A glutamine on a loop of the target, a protein of the sarcosine oxidase gamma subunit family, lay where several parts of an 80-residue minibinder converged. Structures and outcomes alike were computed rather than measured, with each edit's effect inferred from the predicted interface.

Target sequence: MAEPTTDARVSPLAHLAERMRAAAVTGARGVTLTEWPFLTMVNLRVDPAAEAADRVEKALGTPLPRQCGHTTTTGPHTVVWLGPDEWLVLSQAEATAVTAELREALDGAPGSVVDVSANRTTLELSGPAARQVLEKGCPLDLHPRAFGPGRAVSTTVGPVAVLLWQTDDAPTYRLFPRSSFADHLARWLIDAISEYRGPEVA

Starting binder: GLPYAEFFIEQLKKLGVPLKRTVKDMMILSKAVKEFAKEQGIKNKYGIDDYLERKVRELIKKSPELLKKFAKKVEELKSQ

Backbone model:
């Protein structure tokens, strides 16, 4: 039987995996940084008032979010609002399966389904100090009153454009840079995390 | 570390409970995570599956016994 996957793909940050792991800080002011490569990301466009949108929602198993900064989640999919007629579908299922189901749901109606998984990678920044790390270079107001779990927005971290998604109140953040800028972002974050090493750093 | 679905797929394969990244199998995985988390007293106060998957991952990394229980849950759901 042929081995179906030794994954021959090399993630944008494979060369930094050890450095990211070594950068981790434990304890009450802890923070970790990890790459989560090869997540399925599908760009979806559809008229939200059309019957095709209803079919897309049925195929996904969840409503399309209708408000800036909002996400919806069911089963393996999370849907992120990008604009009035545009969403990003994040999924644990493989991109071919997701695009096939969404294209079938569109059924020739105006819209588009584009696999953009190769264009970006995913970083996870998590822990009690994660917000403070981001605050060193992110212009968003990250205070819990303004940004919290389930919110996803486009912003910058240092000089790098990202989609930023908060998934819990630990807090945990997912950052989606373009693959070509992932190395710079990871190095920026590693440096930012370094402030929290050692005892009792204010 | 591994992407969270890939982590579960790899661990389950070692226990003879294979999953692929099809929509069907990922729906099964998602349901297993939700049911297992509930049994362990983990609340999903945000309704975000990424959060639950992270918490379940943390539990089964710490306990081979919990990993075996999780694998049985997946196996049961596959047989439905």
């Amino acid at each position: 039987m042929a081995e179906p996957t030794t994954d021959a793909r090399v993630s944008p940050l494979a060369h930094l995996a050890e450095r990211m792991r070594a950068a981790a800080v434990t304890g009450a002011r802890g923070v970790t940084l990890t790459e989560w490569p090869f997540l399925t990301m599908v760009n979806l466009r559809v008229d939200p008032a059309a019957e095709a949108a209803d079919r897309v929602e049925k195929a996904l198993g969840t409503p399309l979010p209708r408000q800036c900064g909002h996400t919806t989640t069911t089963g393996p999919h999370t849907v992120v609002w990008l604009g009035p007629d545009e969403w990003l579908v994040l999924s644990q299922a493989e991109a071919t399966a997701v695009t096939a189901e969404l294209r079938e749901a569109l059924d020739g109606a105006p819209g588009s389904v584009v696999d953009v998984s190769a264009n970006r990678t995913t970083l996870e920044l998590s822990g009690p100090a994660a917000r403070q790390v981001l605050e060193k270079g992110c212009p968003l107001d990250l205070h819990p009153r303004a940004f919290g779990p389930g919110r996803a927005v486009s912003t910058t971290v240092g000089p790098v454009a990202v989609l930023l998604w908060q998934t819990d109140d630990a807090p945990t953040y997912r950052l989606f840079p373009r693959s070509s800028f992932a190395d710079h972002l990871a190095r920026w974050l590693i440096d930012a995390i370094s402030e929290y090493r050692g005892p009792e750093v204010a | 570390g591994l992407p969270y679905a890939e982590f579960f797929i790899e661990q389950l394969k070692k226990l003879g409970v294979p999953l692929k990244r099809t929509v069907k199998d990922m729906m099964i995985l998602s349901k297993a995570v939700k049911e297992f988390a509930k049994e362990q007293g983990i609340k999903n106060k945000y309704g975000i599956d990424d959060y639950l998957e992270r918490k379940v991952r943390e539990l089964i990394k710490k306990s081979p016994e919990l990993l075996k229980k999780f694998a049985k849950k997946v196996e049961e759901l596959k047989s439905q």

That glutamine, target Gln92, met binder Ala5, Arg21 and Met26. The binder's second helix lay against target Gly75, Pro76, Ala97 and Glu101, while its third faced a charged region that included target Asp168 and Arg174.

## Round 1: Tyr4Leu, Ala5Ile, Arg54Gln

Much weaker binding was computed for these edits, and the starting design remained the running best. In the binder's first helix, Tyr4 had rested on target Trp36 and Ala5 on target Gln92. Arg54, in the third helix, had formed a salt bridge with target Asp168, which neutral glutamine could not reproduce. The variant could not be placed reliably, leaving the cause uncertain.

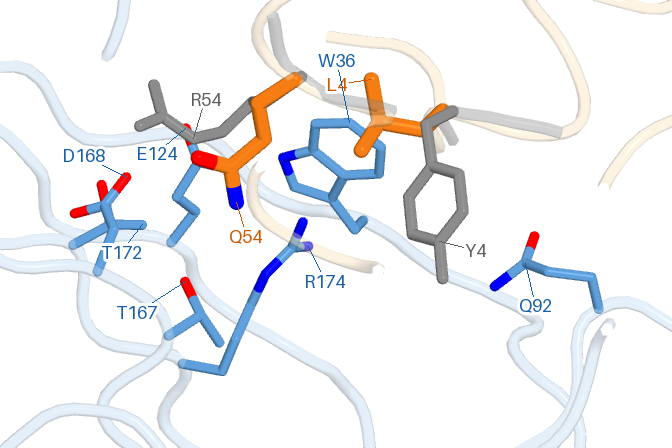
Arg54Gln and Tyr4Leu laid onto the earlier pose near target Trp36 and Asp168, with old side chains gray, new ones orange and target residues blue. Each close-up shows one of several predicted models, with close polar atoms joined by dashes; the text follows the consensus of the predictions, so the two can differ.

## Round 2: Pro3Met, Val23Trp, Met27Tyr

In the modelled complex, this variant bound more favorably and became the running best. On the second helix, Trp23 kept valine's contacts with target Ala97 and Glu101 and extended to His77 and Val98. Binder Tyr27, a turn away, covered target Gly75, Pro76 and His77, where methionine had met only Pro76. It also hydrogen-bonded to target His77 and the Leu60 backbone. In the binder's opening loop, Met3 exchanged proline's contact with target Pro37 for Leu39 and Gln92.

The broad aromatic rings probably filled out this surface better, although no single edit could be credited.

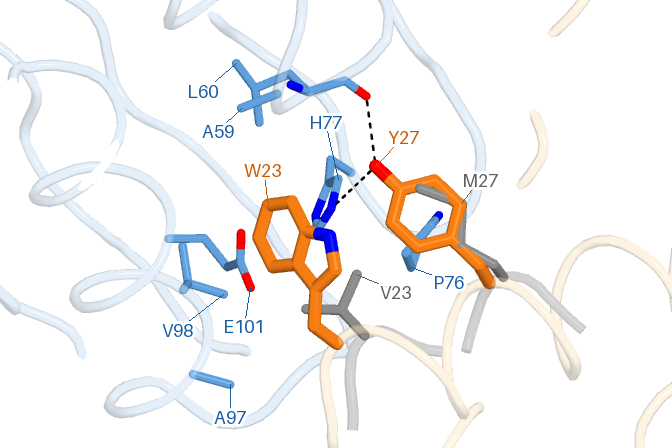
Val23Trp and Met27Tyr beside target Leu60, Pro76, His77, Ala97, Val98 and Glu101.

## Round 3: Trp23Met, Met26Gln, Arg57Val

The prediction judged this set strongly detrimental. Binder Met23 reached target Ala93 but gave up Glu101, and Val57 in the third helix lost arginine's contact with target Trp36. Binder Gln26 kept methionine's neighbors, target Pro76, Gln92 and Ala93, so the contacts showed no loss there, though a polar amide may have been costly to bury.

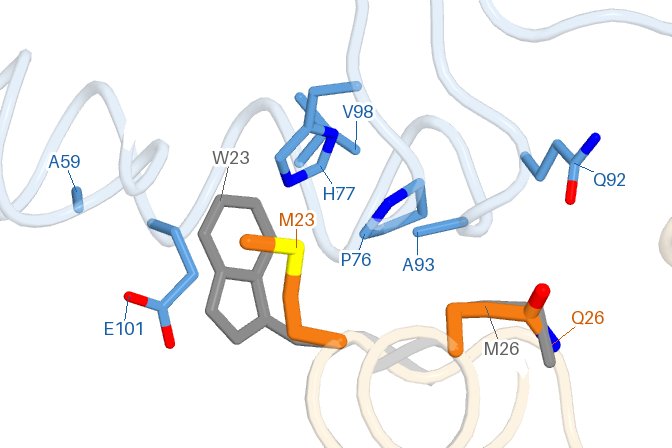
Trp23Met and Met26Gln among target Pro76, His77, Gln92, Ala93 and Glu101.

## Round 4: Ala5His, Arg21Glu, Arg57Leu

With these swapped in, the design ended up a far weaker predicted binder, with no dependable placement. From a binder loop, Arg21 had hydrogen-bonded to target Thr40 and the backbones of Phe38 and Gln92, despite lying near the like charge of target Arg9. Glutamate would relieve that repulsion, but its side chain could not donate those bonds. Crowding target Gln92 with binder His5, or disturbing the contact between binder position 57 and target Trp36, may also have mattered.

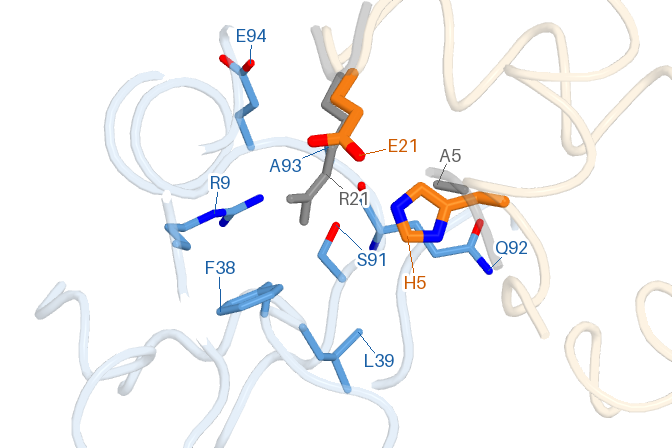
Arg21Glu and Ala5His with target Arg9, Phe38, Gln92 and Glu94.

## Round 5: Leu2Tyr, Arg21Lys, Trp23Thr

The computed result was weaker binding. Binder Lys21 retained bonds to the target backbone at Gln92 and Glu94 but lost Phe38 and Thr40, suggesting that positive charge alone did not replace arginine's branched hydrogen-bonding group. Binder Thr23 hydrogen-bonded to target Glu101 while leaving the rest of tryptophan's patch behind. Binder position 2 only grazed target Trp36 with either side chain.

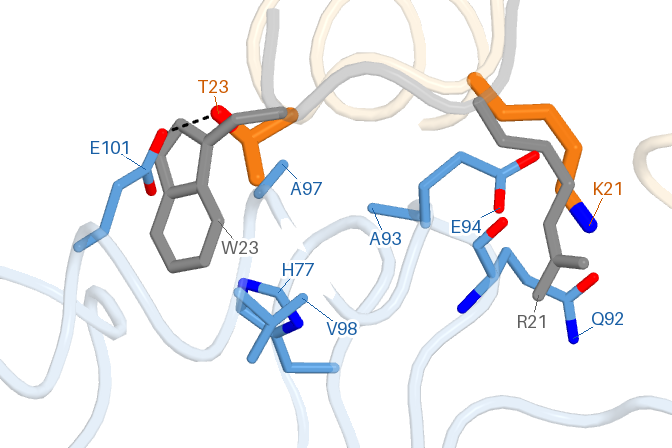
Arg21Lys and Trp23Thr near target His77, Gln92, Glu94 and Glu101.

## Round 6: Met3Leu, Trp23Val, Ile48Tyr

This variant was modelled as binding far less favorably than the running best. Returning binder position 23 to valine gave up target His77 and Val98. Binder Tyr27 also lost its bond to that histidine, hinting that tryptophan had supported its neighbor. At binder loop position 48, tyrosine kept target Pro149 but traded Trp165 and Thr167 for Thr73 and Gly150. Binder Leu3 traded target Gln92 for Arg174.

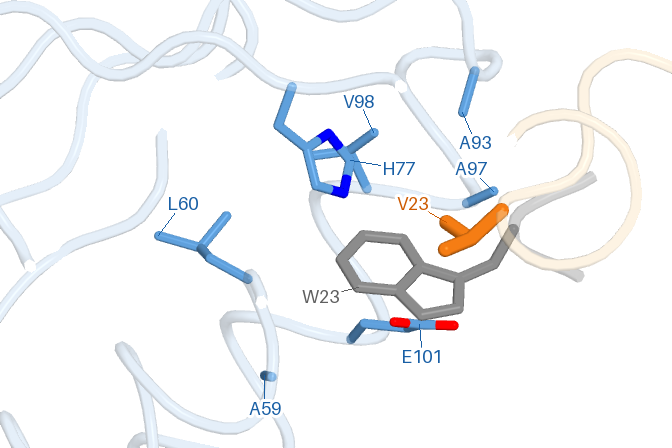
Trp23Val facing target His77, Ala97, Val98 and Glu101.

## Round 7: Ala5Tyr, Trp23Lys, Asp49Leu

The predicted effect was detrimental. Binder Lys23 made a salt bridge with target Glu101 and a bond to the target Ala59 backbone, but lacked tryptophan's broad packing. Binder Tyr5 bonded to the target Phe38 backbone in place of Gln92, while Leu49 in the third helix only brushed target Thr73, where aspartate had rested. The new polar contacts apparently did not offset the losses, which included binder Glu6's salt bridge with target Arg9.

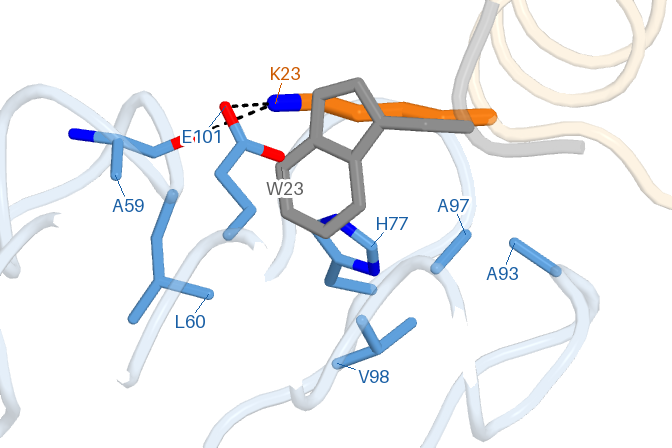
Trp23Lys alongside target Ala59, His77, Val98 and Glu101.

## Round 8: Ser30Leu, Tyr46Phe, Asp50Gln

These substitutions left a much weaker predicted binder whose position on the target was uncertain. Each removed a group that had made a polar contact. Ser30 in the binder's second helix had bonded to the target Gly75 backbone, binder loop residue Tyr46 had bonded to target Asp169, and binder Asp50 had paired with target Arg174. Losing either hydroxyl or the negative charge could have contributed.

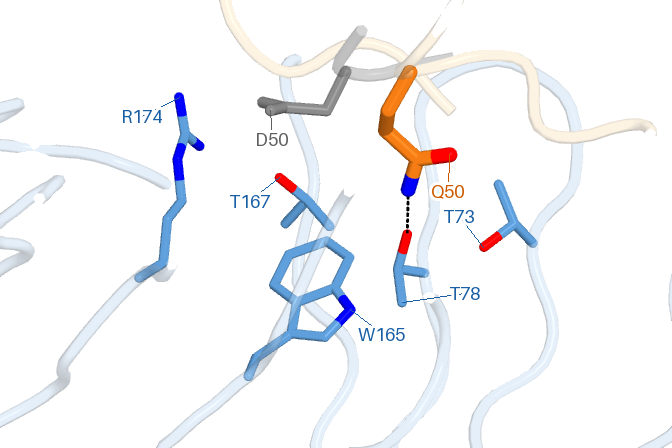
Asp50Gln near target Trp165, Thr167 and Arg174.

## Round 9: Tyr4Gln, Trp23Leu, Asp50Asn

Binding was computed to weaken. Binder Gln4 still lay against target Trp36 but lacked tyrosine's hydrogen bonds to target Glu124 and Arg174. Binder Asn50 lost the salt bridge to that same arginine, which may have left its charge poorly compensated. Binder Leu23 picked up target Ala93 but missed His77 and Val98, and binder Tyr27 came away from the histidine too.

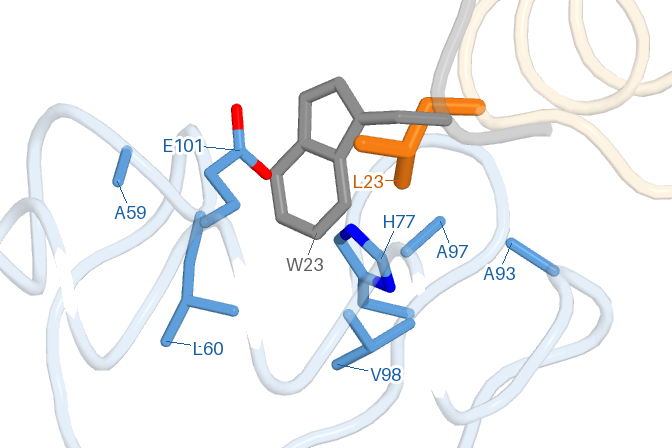
Trp23Leu beside target His77, Ala93, Ala97, Val98 and Glu101.

## Round 10: Met26Glu, Asp49Ser, Tyr51His

In the prediction, this variant bound far less favorably and had no trustworthy arrangement on the target. Binder Met26 had nestled against target Pro76, Gln92 and Ala93, where a carboxylate would probably shed water without finding a positive partner. In the third helix, Asp49 had touched target Thr73, and Tyr51 had touched target Asp168. Their share in the result could not be separated out.

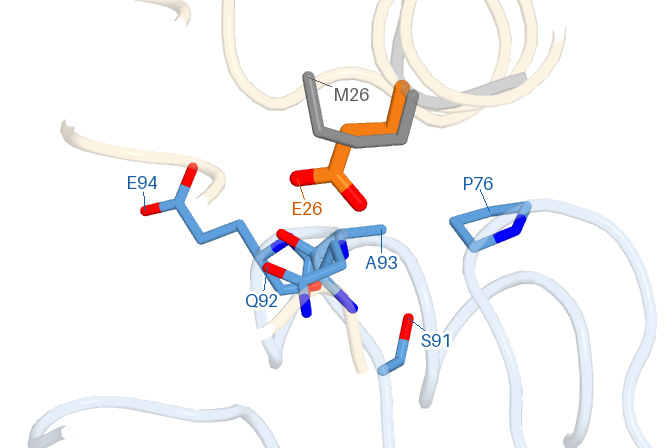
Met26Glu laid onto the earlier pose among target Pro76, Gln92, Ala93 and Glu94.

## Round 11: Trp23Arg, Asp50Met, Arg54Asp

The computed verdict was strongly unfavorable, and the new contacts could not be read with confidence. Judging from the earlier structure, binder Met50 would forfeit the salt bridge with target Arg174, and binder Asp54 would turn attraction to target Asp168 into repulsion. Binder Arg23 might pair with target Glu101, but would put a charge on the partly nonpolar patch that tryptophan had covered.

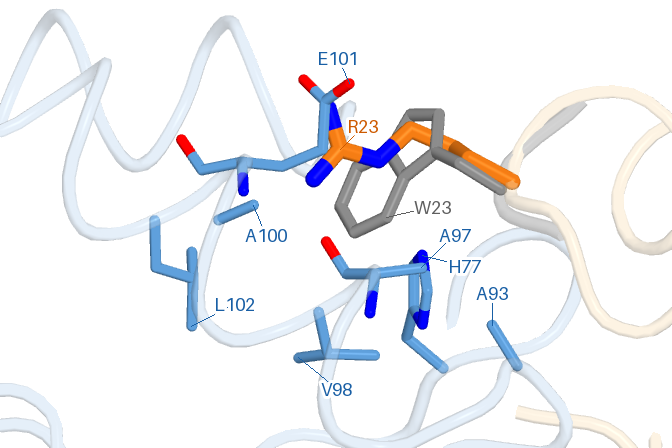
Trp23Arg laid onto the earlier pose near target His77, Ala97, Val98 and Glu101.

## Round 12: Met3Leu, Trp23Thr, Tyr27Asn

Swapping these in gave a weaker predicted binder. Binder Thr23 again held only target Glu101, and the short Asn27 skimmed target Gly75 and Pro76 without tyrosine's hydrogen bonds. The binder's opening residues shifted, with position 3 leaving target Leu39 and Gln92 for Trp165, Thr167 and Arg174. That new packing seemingly did not compensate for removing both aromatic rings.

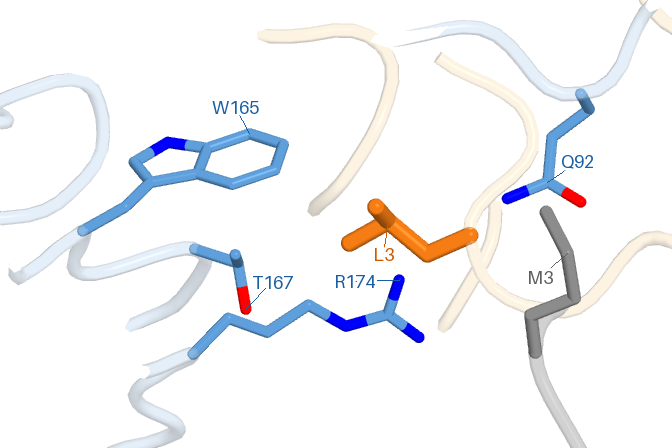
Met3Leu, with the old binder laid onto the new pose, near target Gln92, Trp165, Thr167 and Arg174.

## Round 13: Asp49Asn, Tyr51His, Glu53Thr

Much tighter binding was computed for these third-helix edits, which joined those of round 2 in the running best. Binder Asn49 exchanged contact with target Thr73 for a hydrogen bond to the Gly75 backbone, plausibly because an amide can donate to a carbonyl. Binder His51 stayed against target Asp168 and added a hydrogen bond to it. Binder Thr53 made no lasting contact, where glutamate had only grazed target Gln92.

Binder Arg54 also changed partners, leaving target Asp168 for a salt bridge with Glu124 and a bond to Ser126. Removing negative charge may have suited this acid-rich surface. Tyr51His had also appeared in the unfavorable round 10, so the gain could be assigned only to the combination.

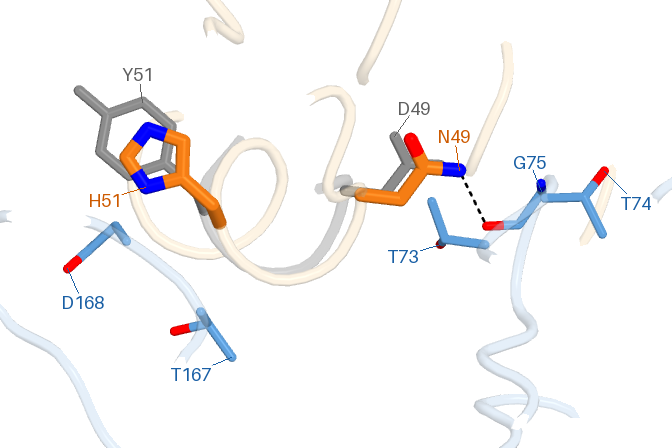
Asp49Asn and Tyr51His with target Thr73, Gly75 and Asp168.

## Round 14: Ser30Lys, Tyr46Lys, Arg54Thr

As modelled, this variant bound far less favorably than the new running best and could not be positioned reliably. Binder Lys46 offered a charge complementary to target Asp169 but removed the ring that had lain on target Pro149. Binder Lys30 may have been too long for serine's place against target Gly75 and Pro76, and binder Thr54 could not preserve the salt bridge with target Glu124.

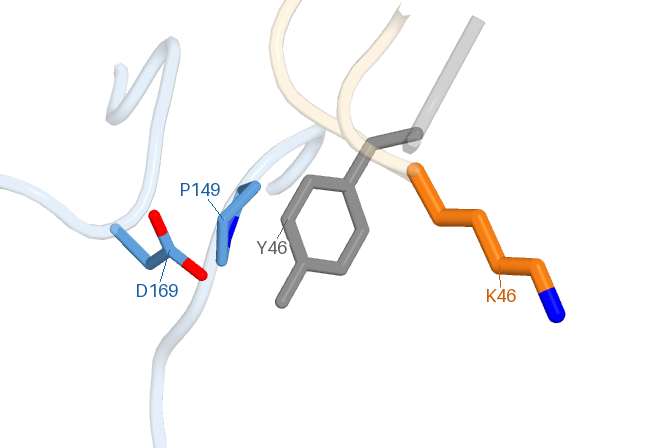
Tyr46Lys laid onto the earlier pose beside target Pro149 and Asp169.

## Round 15: Tyr4Arg, Met26Leu, Ser30Thr

This set was predicted to be strongly detrimental, with no credible binding geometry. Binder Tyr4 had lain against target Trp36 and Arg174 and bonded to Glu124 and Arg174, so arginine there risked bringing like charges together. Binder Leu26 and Thr30 were milder changes, but both introduced branching near target Pro76, where space may have been limited.

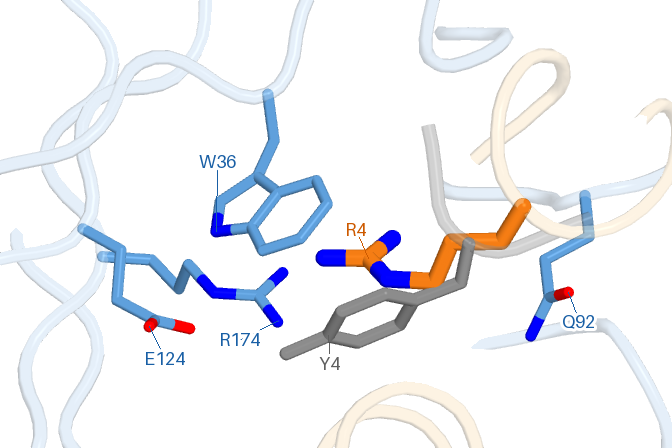
Tyr4Arg among target Trp36, Gln92, Glu124 and Arg174.

## Round 16: Leu2Ser, Tyr27Phe, Ile48Val

With these edits, the design was expected to bind far more weakly. Binder Phe27 preserved the ring contacts with target Gly75, Pro76 and His77 but, lacking a hydroxyl, lost the bonds to His77 and the Leu60 backbone. Binder Val48 exchanged target Pro149 for Trp165, and binder Ser2 settled against target Pro37. The missing hydroxyl was a plausible cause, though it was not tested alone.

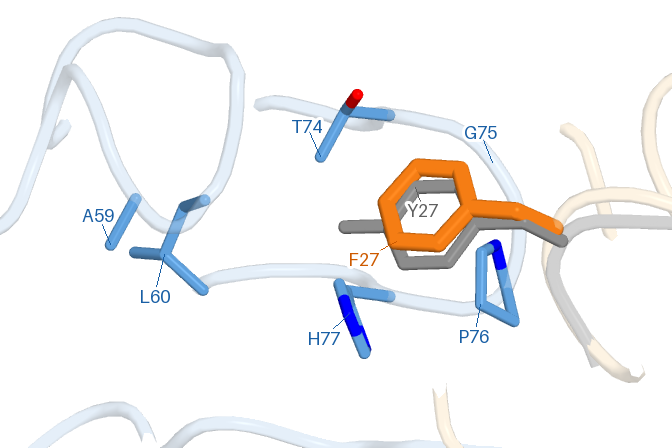
Tyr27Phe beside target Leu60, Gly75, Pro76 and His77.

## Round 17: Trp23Tyr, Ser30Lys, Tyr46Trp

Computed binding fell sharply, and the complex was too uncertain to reveal new contacts. As in round 14, binder Lys30 may have crowded the target loop at Gly75. The aromatic exchanges could also have hurt: binder Tyr23 offered a smaller ring to the patch around target Val98, and binder Trp46 lacked the hydroxyl suited to target Asp169.

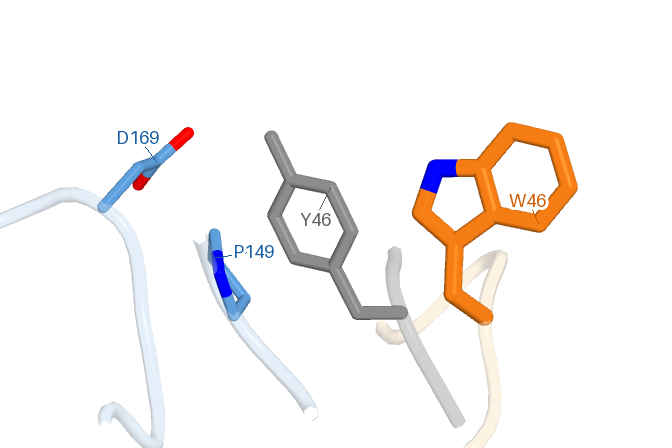
Tyr46Trp laid onto the earlier pose near target Pro149 and Asp169.

## Round 18: Met3Asn, Trp23Val, Met26Ile

The modelled variant bound less favorably than the running best. Binder Val23 again fell short of target His77 and Val98, and binder Tyr27 lost its bond to the target Leu60 backbone. Binder Ile26 kept methionine's partners. Binder Asn3 replaced packing with hydrogen bonds to target Gln92 and the Phe38 backbone, but bonds from binder Ala5 to target Gln92 and from binder Arg21 to target Thr40 disappeared, perhaps cancelling any benefit.

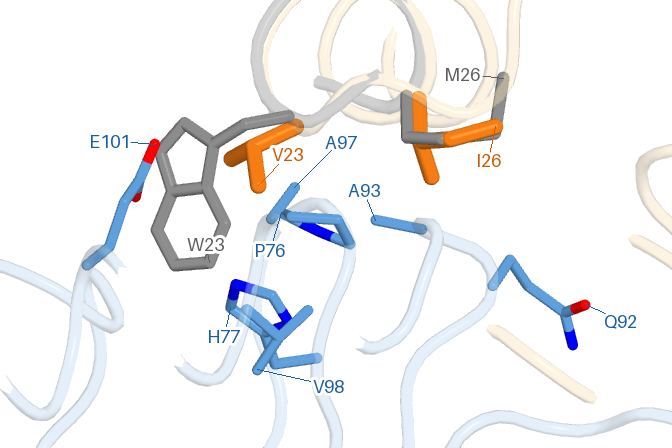
Trp23Val and Met26Ile with target Pro76, His77, Gln92, Ala97 and Val98.

## The final design and what the predictions favored

The best design came from round 13: GLMYAEFFIEQLKKLGVPLKRTWKDMYILSKAVKEFAKEQGIKNKYGINDHLTRKVRELIKKSPELLKKFAKKVEELKSQ

It carried Pro3Met, Val23Trp, Met27Tyr, Asp49Asn, Tyr51His and Glu53Thr. Its interface was confidently modelled, and its predicted binding was far better than that of the starting design.

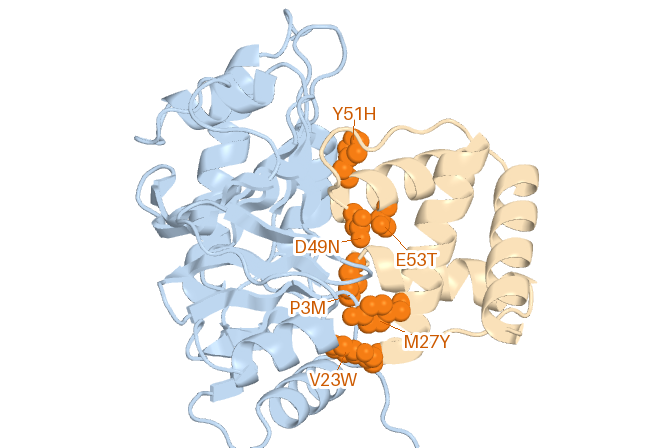
The whole final complex, with the target pale blue, the binder pale orange and side chains that differ from the start as orange spheres.

Because edits always came in groups, the preferences at single positions remained inferences. On the binder's second helix, the predictions favored a broad aromatic at position 23, covering target His77, Ala97, Val98 and Glu101, and a ring with a hydroxyl at 27. Every variant that replaced Trp23 or Tyr27 fared worse. Beside them, the best designs kept a flexible nonpolar Met26 and a small, hydrogen-bonding Ser30.

Elsewhere on the binder, the predictions favored Tyr4 against target Glu124 and Arg174, Arg21 bonded to the target backbone, and Tyr46 and Ile48 against target Pro149. The third helix did best with neutral Asn49 and Thr53, a hydrogen-bonding His51, an acidic Asp50 for target Arg174 and a basic Arg54 for target Glu124.

The binder changes they disfavored were smaller side chains at 23 or 27, polarity or charge at 26, bulk at 30, loss of the tyrosines at 4 and 46, and removal or reversal of the charges at 21, 50 and 54.